Q: The target is an ArnR1-like winged helix-turn-helix domain-containing protein from Aeropyrum: MEGLIYAVLKAIGENGVLTPGDAVRLVSAPRYRVLAAFQVLEELGLAETIYSRGSHKVFALTSLGRKVLLAVENGLTIRGLLEEGVERASPTLSEASSADQVISSGT

The starting nanobody, numbered sequentially along its chain, is: QVQLQESGGGLVQPGGSLRLSCAASGSEDIYVFMGWYRQAPGKQRELVAAIAEDGRIVYADSVKGRFTISRDNAKNTVYLQMNSLKPEDTAVYYCTALAFDDFSRYWGQGTQVTVSS

Structure prediction before any mutation:
Amino acid sequence: MEGLIYAVLKAIGENGVLTPGDAVRLVSAPRYRVLAAFQVLEELGLAETIYSRGSHKVFALTSLGRKVLLAVENGLTIRGLLEEGVERASPTLSEASSADQVISSGT
Amino acid sequence: QVQLQESGGGLVQPGGSLRLSCAASGSEDIYVFMGWYRQAPGKQRELVAAIAEDGRIVYADSVKGRFTISRDNAKNTVYLQMNSLKPEDTAVYYCTALAFDDFSRYWGQGTQVTVSS
Repeated sequence: MEGLIYAVLKAIGENGVLTPGDAVRLVSAPRYRVLAAFQVLEELGLAETIYSRGSHKVFALTSLGRKVLLAVENGLTIRGLLEEGVERASPTLSEASSADQVISSGT
Repeated sequence: QVQLQESGGGLVQPGGSLRLSCAASGSEDIYVFMGWYRQAPGKQRELVAAIAEDGRIVYADSVKGRFTISRDNAKNTVYLQMNSLKPEDTAVYYCTALAFDDFSRYWGQGTQVTVSS
């Protein structure tokens, strides 16, 4: 599964605009798994629907999706990027834990 | 079967202009997207521009402000006006189209664009 998300992300980036039908031909995976990968990428803000007609959609990478693809191609990992984001967003959780220890020891 | 025929490529000096055309033949269907990709020697093929049947346009960042895509739905033809050409625009340019009914993708055989002094 990990390889499928990257494979679909890369396929969209290399082709600029892509349909799920295009991606099924480019990626060796069942159609339902390819469709799930597009849904995950869209929910994460890495890809977006730029045209739709009924159930047929055309996707492109977002600005964030292009940045993530470049980062992974340069040796970073999606997990590492997510961990960095969480650390930046939650600096006070570490400080709160330290404060609790200080409070507990001050009898 | 759908066939895409590109024309209008050639040799041009830096700062010059070219207009590419691509006509779809063998079908009366409208295409939901038509567009242009290019591939330079030693590089991956990249999107240049695409235009949907409803007029939505996508450009690569490298060509915004210099290239203009348009289409004539009655003729199933897409055009790429390329202005302010640079040596880095040198590539084979491929036309592509998505079929209306099933979004099947078709490709042209390519036309060479060379920007050199």

A: All structures and effects described here come from computed predictions, not measurements.

Q: If we swap valine 32 to isoleucine and arginine 56 to isoleucine, does the binder hold on any differently?

A: Yes, it is predicted to hold far less well. In the parent, CDR1 Val32 rests on target Tyr51, and CDR2 Arg56 lies against target Ile50 and hydrogen-bonds to its backbone. Isoleucine's side chain cannot make that bond, which may matter, but the design has no reliable pose to check.

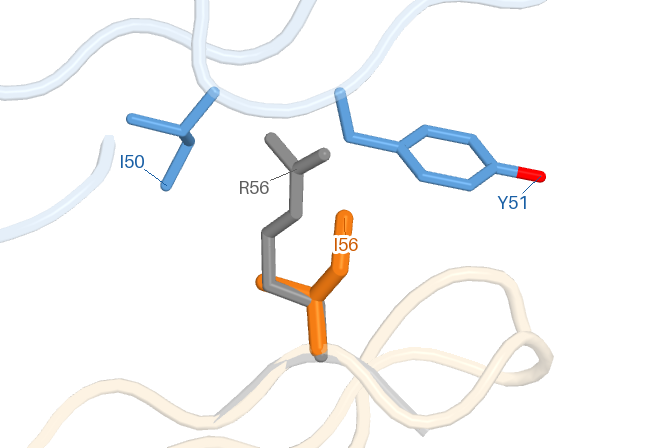
Arginine 56 to isoleucine, overlaid on the parent's pose near Ile50 and Tyr51, with the old side chain gray, the new one orange and target residues blue. Throughout, dashed lines are the polar contacts of just the one model drawn; the text counts only contacts that most of the models share.

Q: How would you classify leucine 98 to tyrosine, aspartate 101 to tyrosine and aspartate 102 to glutamine?

A: Affinity-reducing, by prediction. All three are in CDR3, where Leu98 leans on target Thr19 and both aspartates graze target His56, with Asp101 also brushing target Arg53. Added bulk or lost negative charge could be responsible, but the new placement is uncertain.

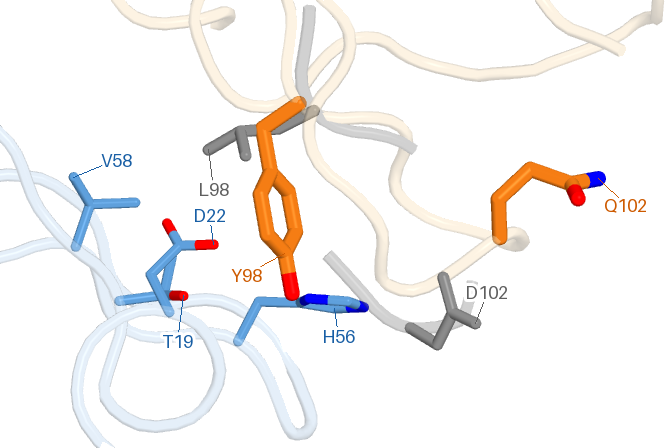
Leucine 98 to tyrosine and aspartate 102 to glutamine, with target Thr19, Asp22, His56 and Val58.

Q: Verdict on phenylalanine 100 to glutamate, aspartate 102 to asparagine and arginine 105 to tyrosine?

A: Predicted to be strongly detrimental. The parent's Phe100 lies against target Arg53 and hydrogen-bonds to it through the main chain. Binder Arg105 forms a salt bridge with target Asp22 and bonds to the target's Val17 backbone. Tyrosine cannot keep that bridge, though without a dependable pose no single mutation can be blamed.

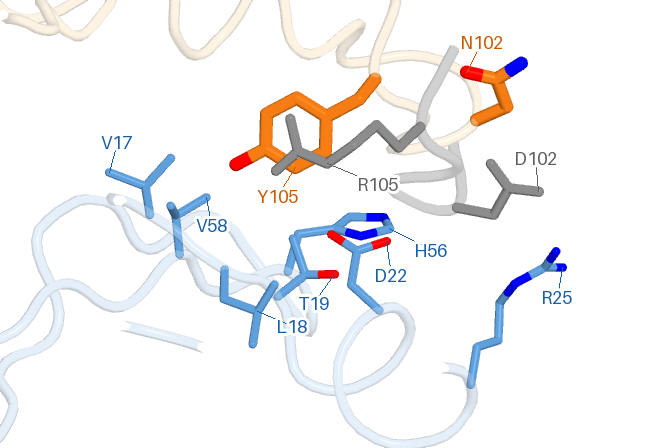
Arginine 105 to tyrosine and aspartate 102 to asparagine, with target Val17, Asp22 and His56.

Q: What do valine 32 to alanine and glutamate 53 to lysine do to binding?

A: They weaken predicted binding sharply, leaving no clear pose. Both original residues touch target Tyr51, and CDR2 Glu53 also hydrogen-bonds to it. Alanine offers the ring less surface, while lysine brings positive charge toward a target strand that already carries Arg53. Either might hurt.

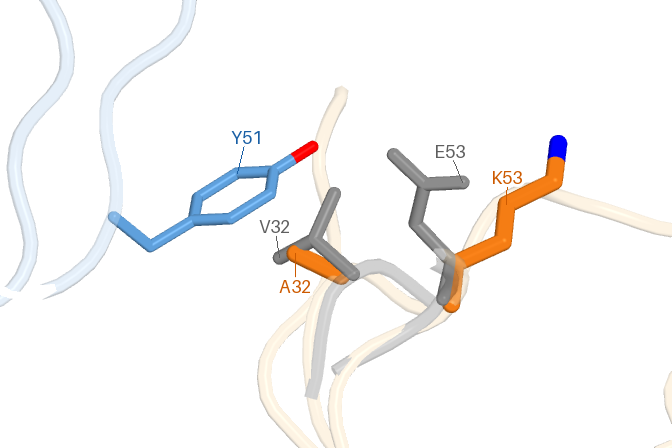
Glutamate 53 to lysine and valine 32 to alanine, overlaid on the parent's pose beside target Tyr51.

Q: True or false: aspartate 101 to arginine with arginine 105 to phenylalanine makes a weaker binder.

A: True, much weaker in the prediction. Binder position 101 turns positive beside target Arg53, and position 105 can no longer pair with target Asp22. Repulsion is plausible, but the modelled complex is too uncertain to show it.

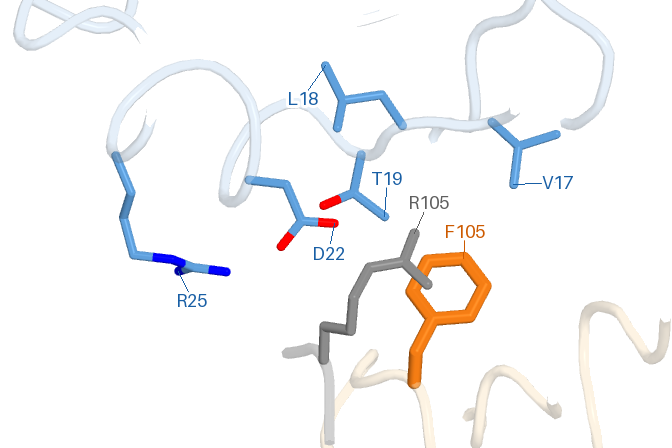
Arginine 105 to phenylalanine, with target Val17, Thr19, Asp22 and Arg25.

Q: Gain, loss or no change from aspartate 29 to serine and alanine 52 to serine?

A: A predicted gain, so this becomes the parent. CDR1 position 29 has no lasting target contact either way, and CDR2 Ser52 sits against target Tyr51 as alanine does. Serine adds a hydroxyl with little bulk, but these contacts do not explain the improvement.

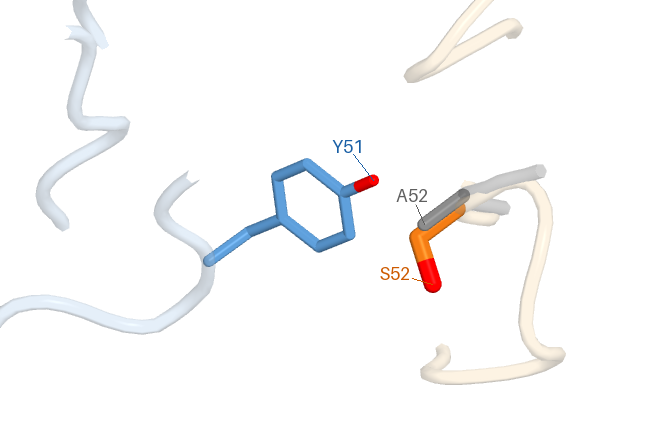
Alanine 52 to serine, beside target Tyr51.

Q: Does the hold change if we swap serine 52 to aspartate, phenylalanine 100 to tyrosine and phenylalanine 103 to tryptophan?

A: Yes, the predicted hold is far weaker, with no trustworthy pose. The parent's CDR3 Phe103 nestles among target Thr19, Tyr51, Arg53, His56, Lys57 and Val58, where tryptophan may be too large. Binder Asp52 would also press a charge against target Tyr51.

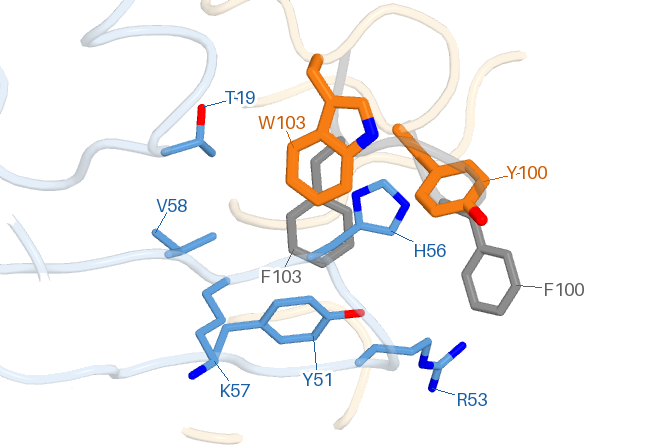
Phenylalanine 103 to tryptophan and phenylalanine 100 to tyrosine, with target Tyr51, Arg53, His56 and Val58.

Q: How do you classify serine 52 to aspartate and phenylalanine 100 to tyrosine, this time with phenylalanine 103 to tyrosine?

A: Strongly affinity-reducing in the prediction, again without a settled pose. A smaller ring than tryptophan at binder position 103 brings no rescue. Its hydroxyl may fit poorly in that enclosed spot, or the two shared mutations may suffice to do the damage.

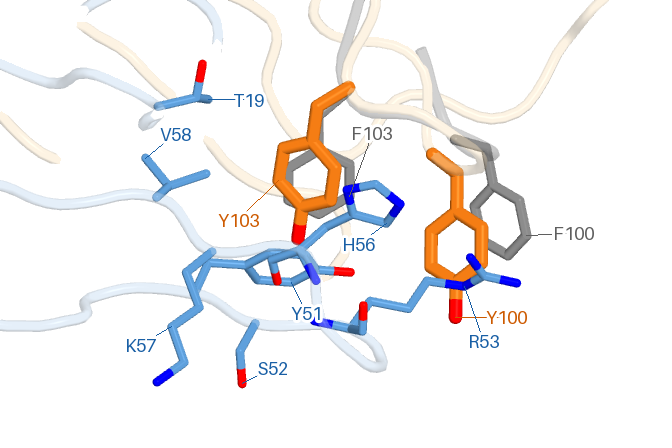
Phenylalanines 103 and 100 to tyrosine, overlaid on the parent's pose near target Tyr51, Arg53 and Val58.

Q: Your verdict on phenylalanine 100 to glutamate with arginine 105 to methionine?

A: Highly detrimental to predicted binding. This parent loses both the ring lying on target Arg53 and the charge that pairs with target Asp22. Glutamate could in principle pair with that arginine, but no credible pose emerges to show it.

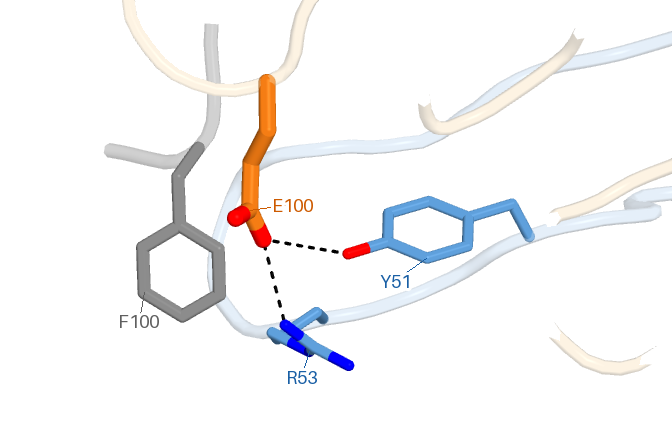
Phenylalanine 100 to glutamate, with target Tyr51 and Arg53.

Q: What happens to binding with phenylalanine 33 to tyrosine, arginine 56 to glutamate and phenylalanine 103 to tyrosine?

A: It is predicted to weaken greatly. The parent's CDR1 Phe33 covers target Ile50, Tyr51 and Val58, a largely nonpolar patch that Phe103 also reaches. Burying hydroxyls there could be costly, and glutamate cannot donate binder Arg56's bond to the target backbone. The new arrangement is unresolved.

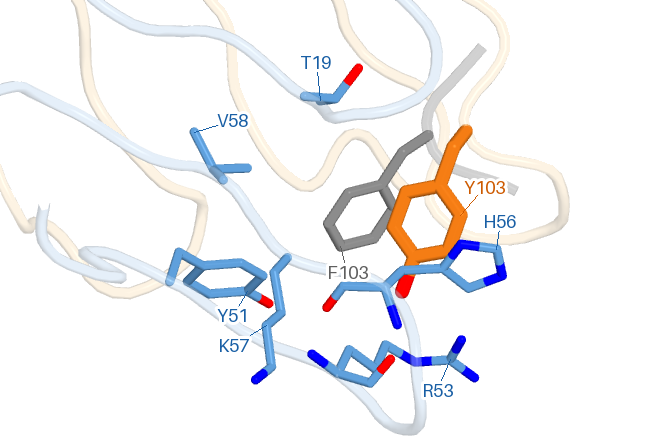
Phenylalanine 103 to tyrosine, overlaid on the parent's pose among target Thr19, Tyr51, His56 and Val58.

Q: True or false: phenylalanine 33 to leucine, serine 52 to aspartate and aspartate 102 to tyrosine weaken the binder.

A: True, and the predicted drop is large, with no firm pose. Leucine shrinks the side chain facing target Ile50, and tyrosine adds bulk near target His56. Binder Asp52 recurs in these losses, suggesting its charge sits badly against target Tyr51, though it never appears alone.

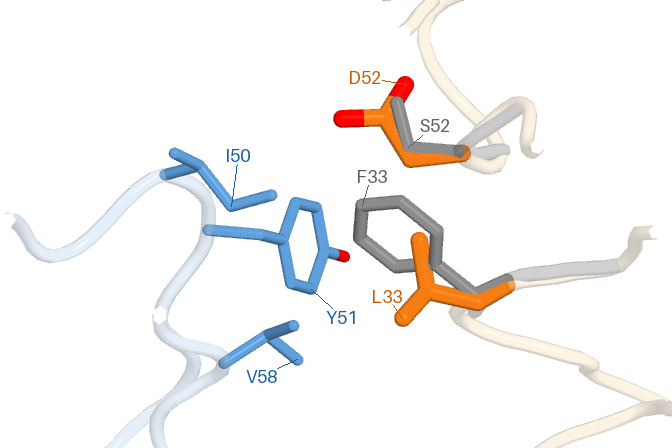
Phenylalanine 33 to leucine and serine 52 to aspartate, overlaid on the parent's pose near target Ile50, Tyr51 and Val58.

Q: Gain, loss or no change from glutamate 53 to tryptophan, phenylalanine 100 to arginine and phenylalanine 103 to tryptophan?

A: A large predicted loss. Two bulky rings replace residues touching target Tyr51, and binder Arg100 would face the like charge of target Arg53. Crowding and repulsion are only inferences, since the design finds no convincing placement.

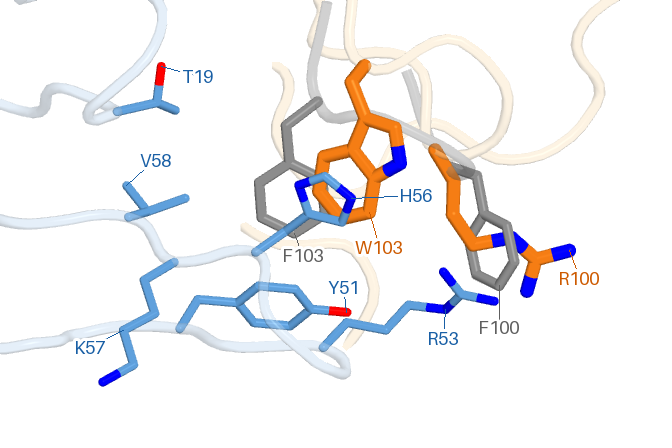
Phenylalanine 103 to tryptophan and phenylalanine 100 to arginine, overlaid on the parent's pose near target Tyr51, Arg53 and His56.

Q: If we swap phenylalanine 33 to leucine, glutamate 53 to isoleucine and serine 104 to glutamine, does it hold differently?

A: Yes, it is predicted to hold better and becomes the parent. Binder Leu33 keeps only target Ile50, while Ile53 gives up glutamate's hydrogen bond but stays against target Tyr51, a suitable partner for a nonpolar side chain. CDR3 position 104 still makes no stable contact.

Elsewhere, binder Val58 moves from target Val17 to Ile50, and framework Asp61 gains a salt bridge with target Arg66. Binder Ser52 leaves target Tyr51, and framework Tyr37 loses its bond to the target's Val17 backbone. The gain may reflect this overall shift.

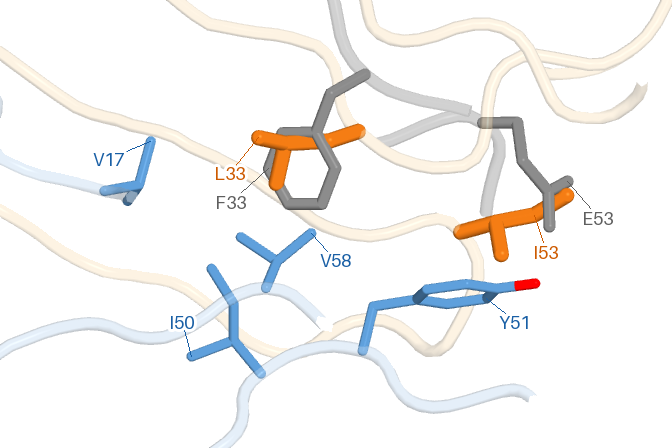
Phenylalanine 33 to leucine and glutamate 53 to isoleucine, with target Val17, Ile50, Tyr51 and Val58.

Q: How would you classify leucine 98 to isoleucine, phenylalanine 100 to glutamate and arginine 105 to methionine?

A: Predicted to be affinity-enhancing, and all three carry forward. Binder Ile98 settles on target Val58, which leucine only skims. Glu100 trades ring contact and a backbone bond for a salt bridge with target Arg53, while Met105 gives up the bridge to target Asp22 and just brushes Val17. Binder Leu33 now reaches target Val17, and Tyr37 regains its bond there and touches target Gly16.

Glu100 with Met105 fares badly in the earlier parent, so the pair seems to depend on Ile98, the intervening mutations or both.

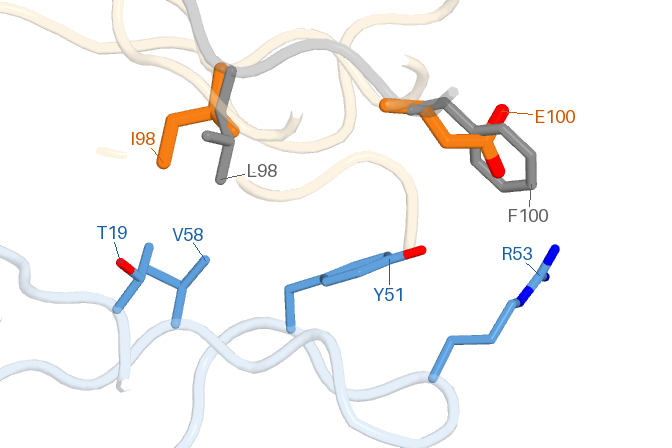
Phenylalanine 100 to glutamate and leucine 98 to isoleucine, with target Thr19, Tyr51, Arg53 and Val58.

Q: Verdict on aspartate 54 to glutamate, arginine 56 to glutamate and phenylalanine 103 to threonine?

A: Very detrimental, as predicted binding goes. Binder Thr103 abandons the phenylalanine's niche and only grazes target Thr19, Asp22 and Arg25. Binder Glu56 stays on target Ile50 but lacks arginine's bond, which in this parent goes to the target's Thr49 backbone.

CDR2 Glu54 presses closer to target Tyr51 and pairs with Arg53, and binder Ser52 returns to Tyr51. But Glu100 loses its salt bridge, and Tyr37 no longer rests on target Asn15 and Gly16. The new contacts apparently cannot compensate.

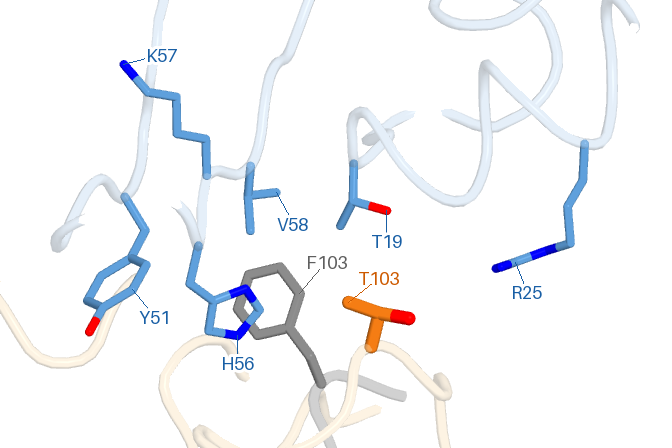
Phenylalanine 103 to threonine, with target Thr19, Arg25, Tyr51, His56 and Val58.

Q: What do glutamate 28 to aspartate and tyrosine 31 to leucine do to binding?

A: Nothing notable; predicted binding holds steady and the parent stays. Neither CDR1 position consistently touches the target, before or after. Binder Asp54 takes over from Glu100 in pairing with target Arg53, and Tyr37 slips off target Gly16.

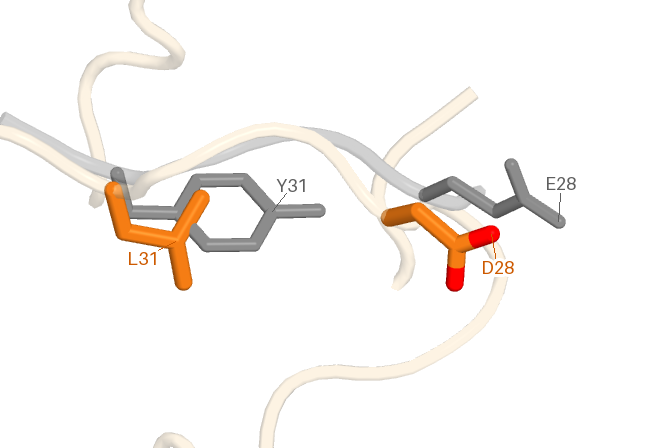
Glutamate 28 to aspartate and tyrosine 31 to leucine, with no target residue close enough to draw.

Q: True or false: leucine 33 to tyrosine, aspartate 54 to proline and phenylalanine 103 to asparagine weaken the binder.

A: True, predicted binding falls steeply and no reliable pose remains. Small, polar asparagine is unlikely to fill Phe103's niche, tyrosine may crowd target Val17 and Ile50, and proline could distort CDR2 near target Tyr51.

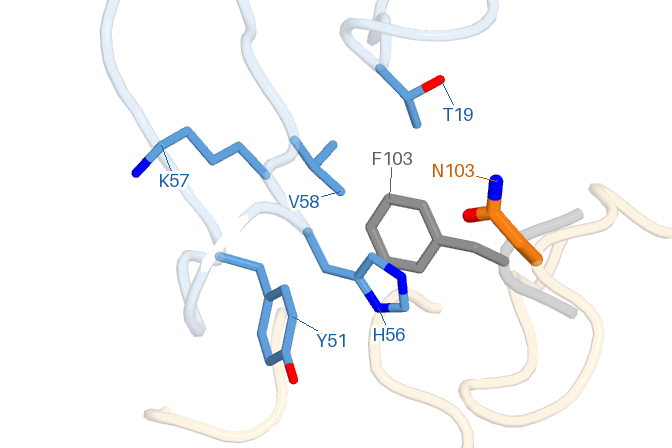
Phenylalanine 103 to asparagine, overlaid on the parent's pose among target Thr19, Tyr51, His56, Lys57 and Val58.

Q: Which design comes out best overall?

A: The one that adds Ile98, Glu100 and Met105 to Ser29, Leu33, Ser52, Ile53 and Gln104. It is predicted to bind far better than the start, with moderate confidence in its interface: QVQLQESGGGLVQPGGSLRLSCAASGSESIYVLMGWYRQAPGKQRELVAAISIDGRIVYADSVKGRFTISRDNAKNTVYLQMNSLKPEDTAVYYCTAIAEDDFQMYWGQGTQVTVSS

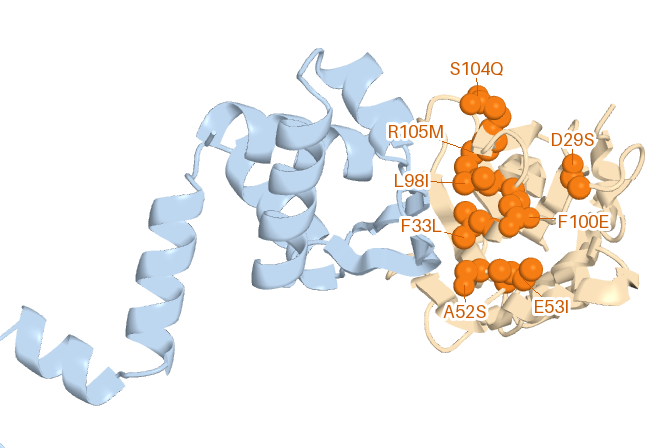
The final complex, with the target pale blue, the binder pale orange and side chains that differ from the start as orange spheres.

Q: What does this target want from a binder?

A: The predictions favor nonpolar cover for its strands and neighboring loop: binder Val32 and Ile53 on target Tyr51, Leu33 on Val17 and Ile50, Ile98 on Val58, and Phe103 among Thr19, Tyr51, His56, Lys57 and Val58.

Around that core, they favor hydrogen bonds to the target backbone, from binder Tyr37 to Asn15 and Val17, Ser52 to Ile50, and Arg56 to Thr49. Acidic side chains suit the target's arginines, with binder Glu100 meeting Arg53 and Asp61 meeting Arg66.

They argue against replacing binder Phe103 or Arg56, putting aspartate at 52 or tyrosine at 33, and bringing positive charge near target Arg53. Every design here combines mutations, so these preferences are inferred and may shift with the parent.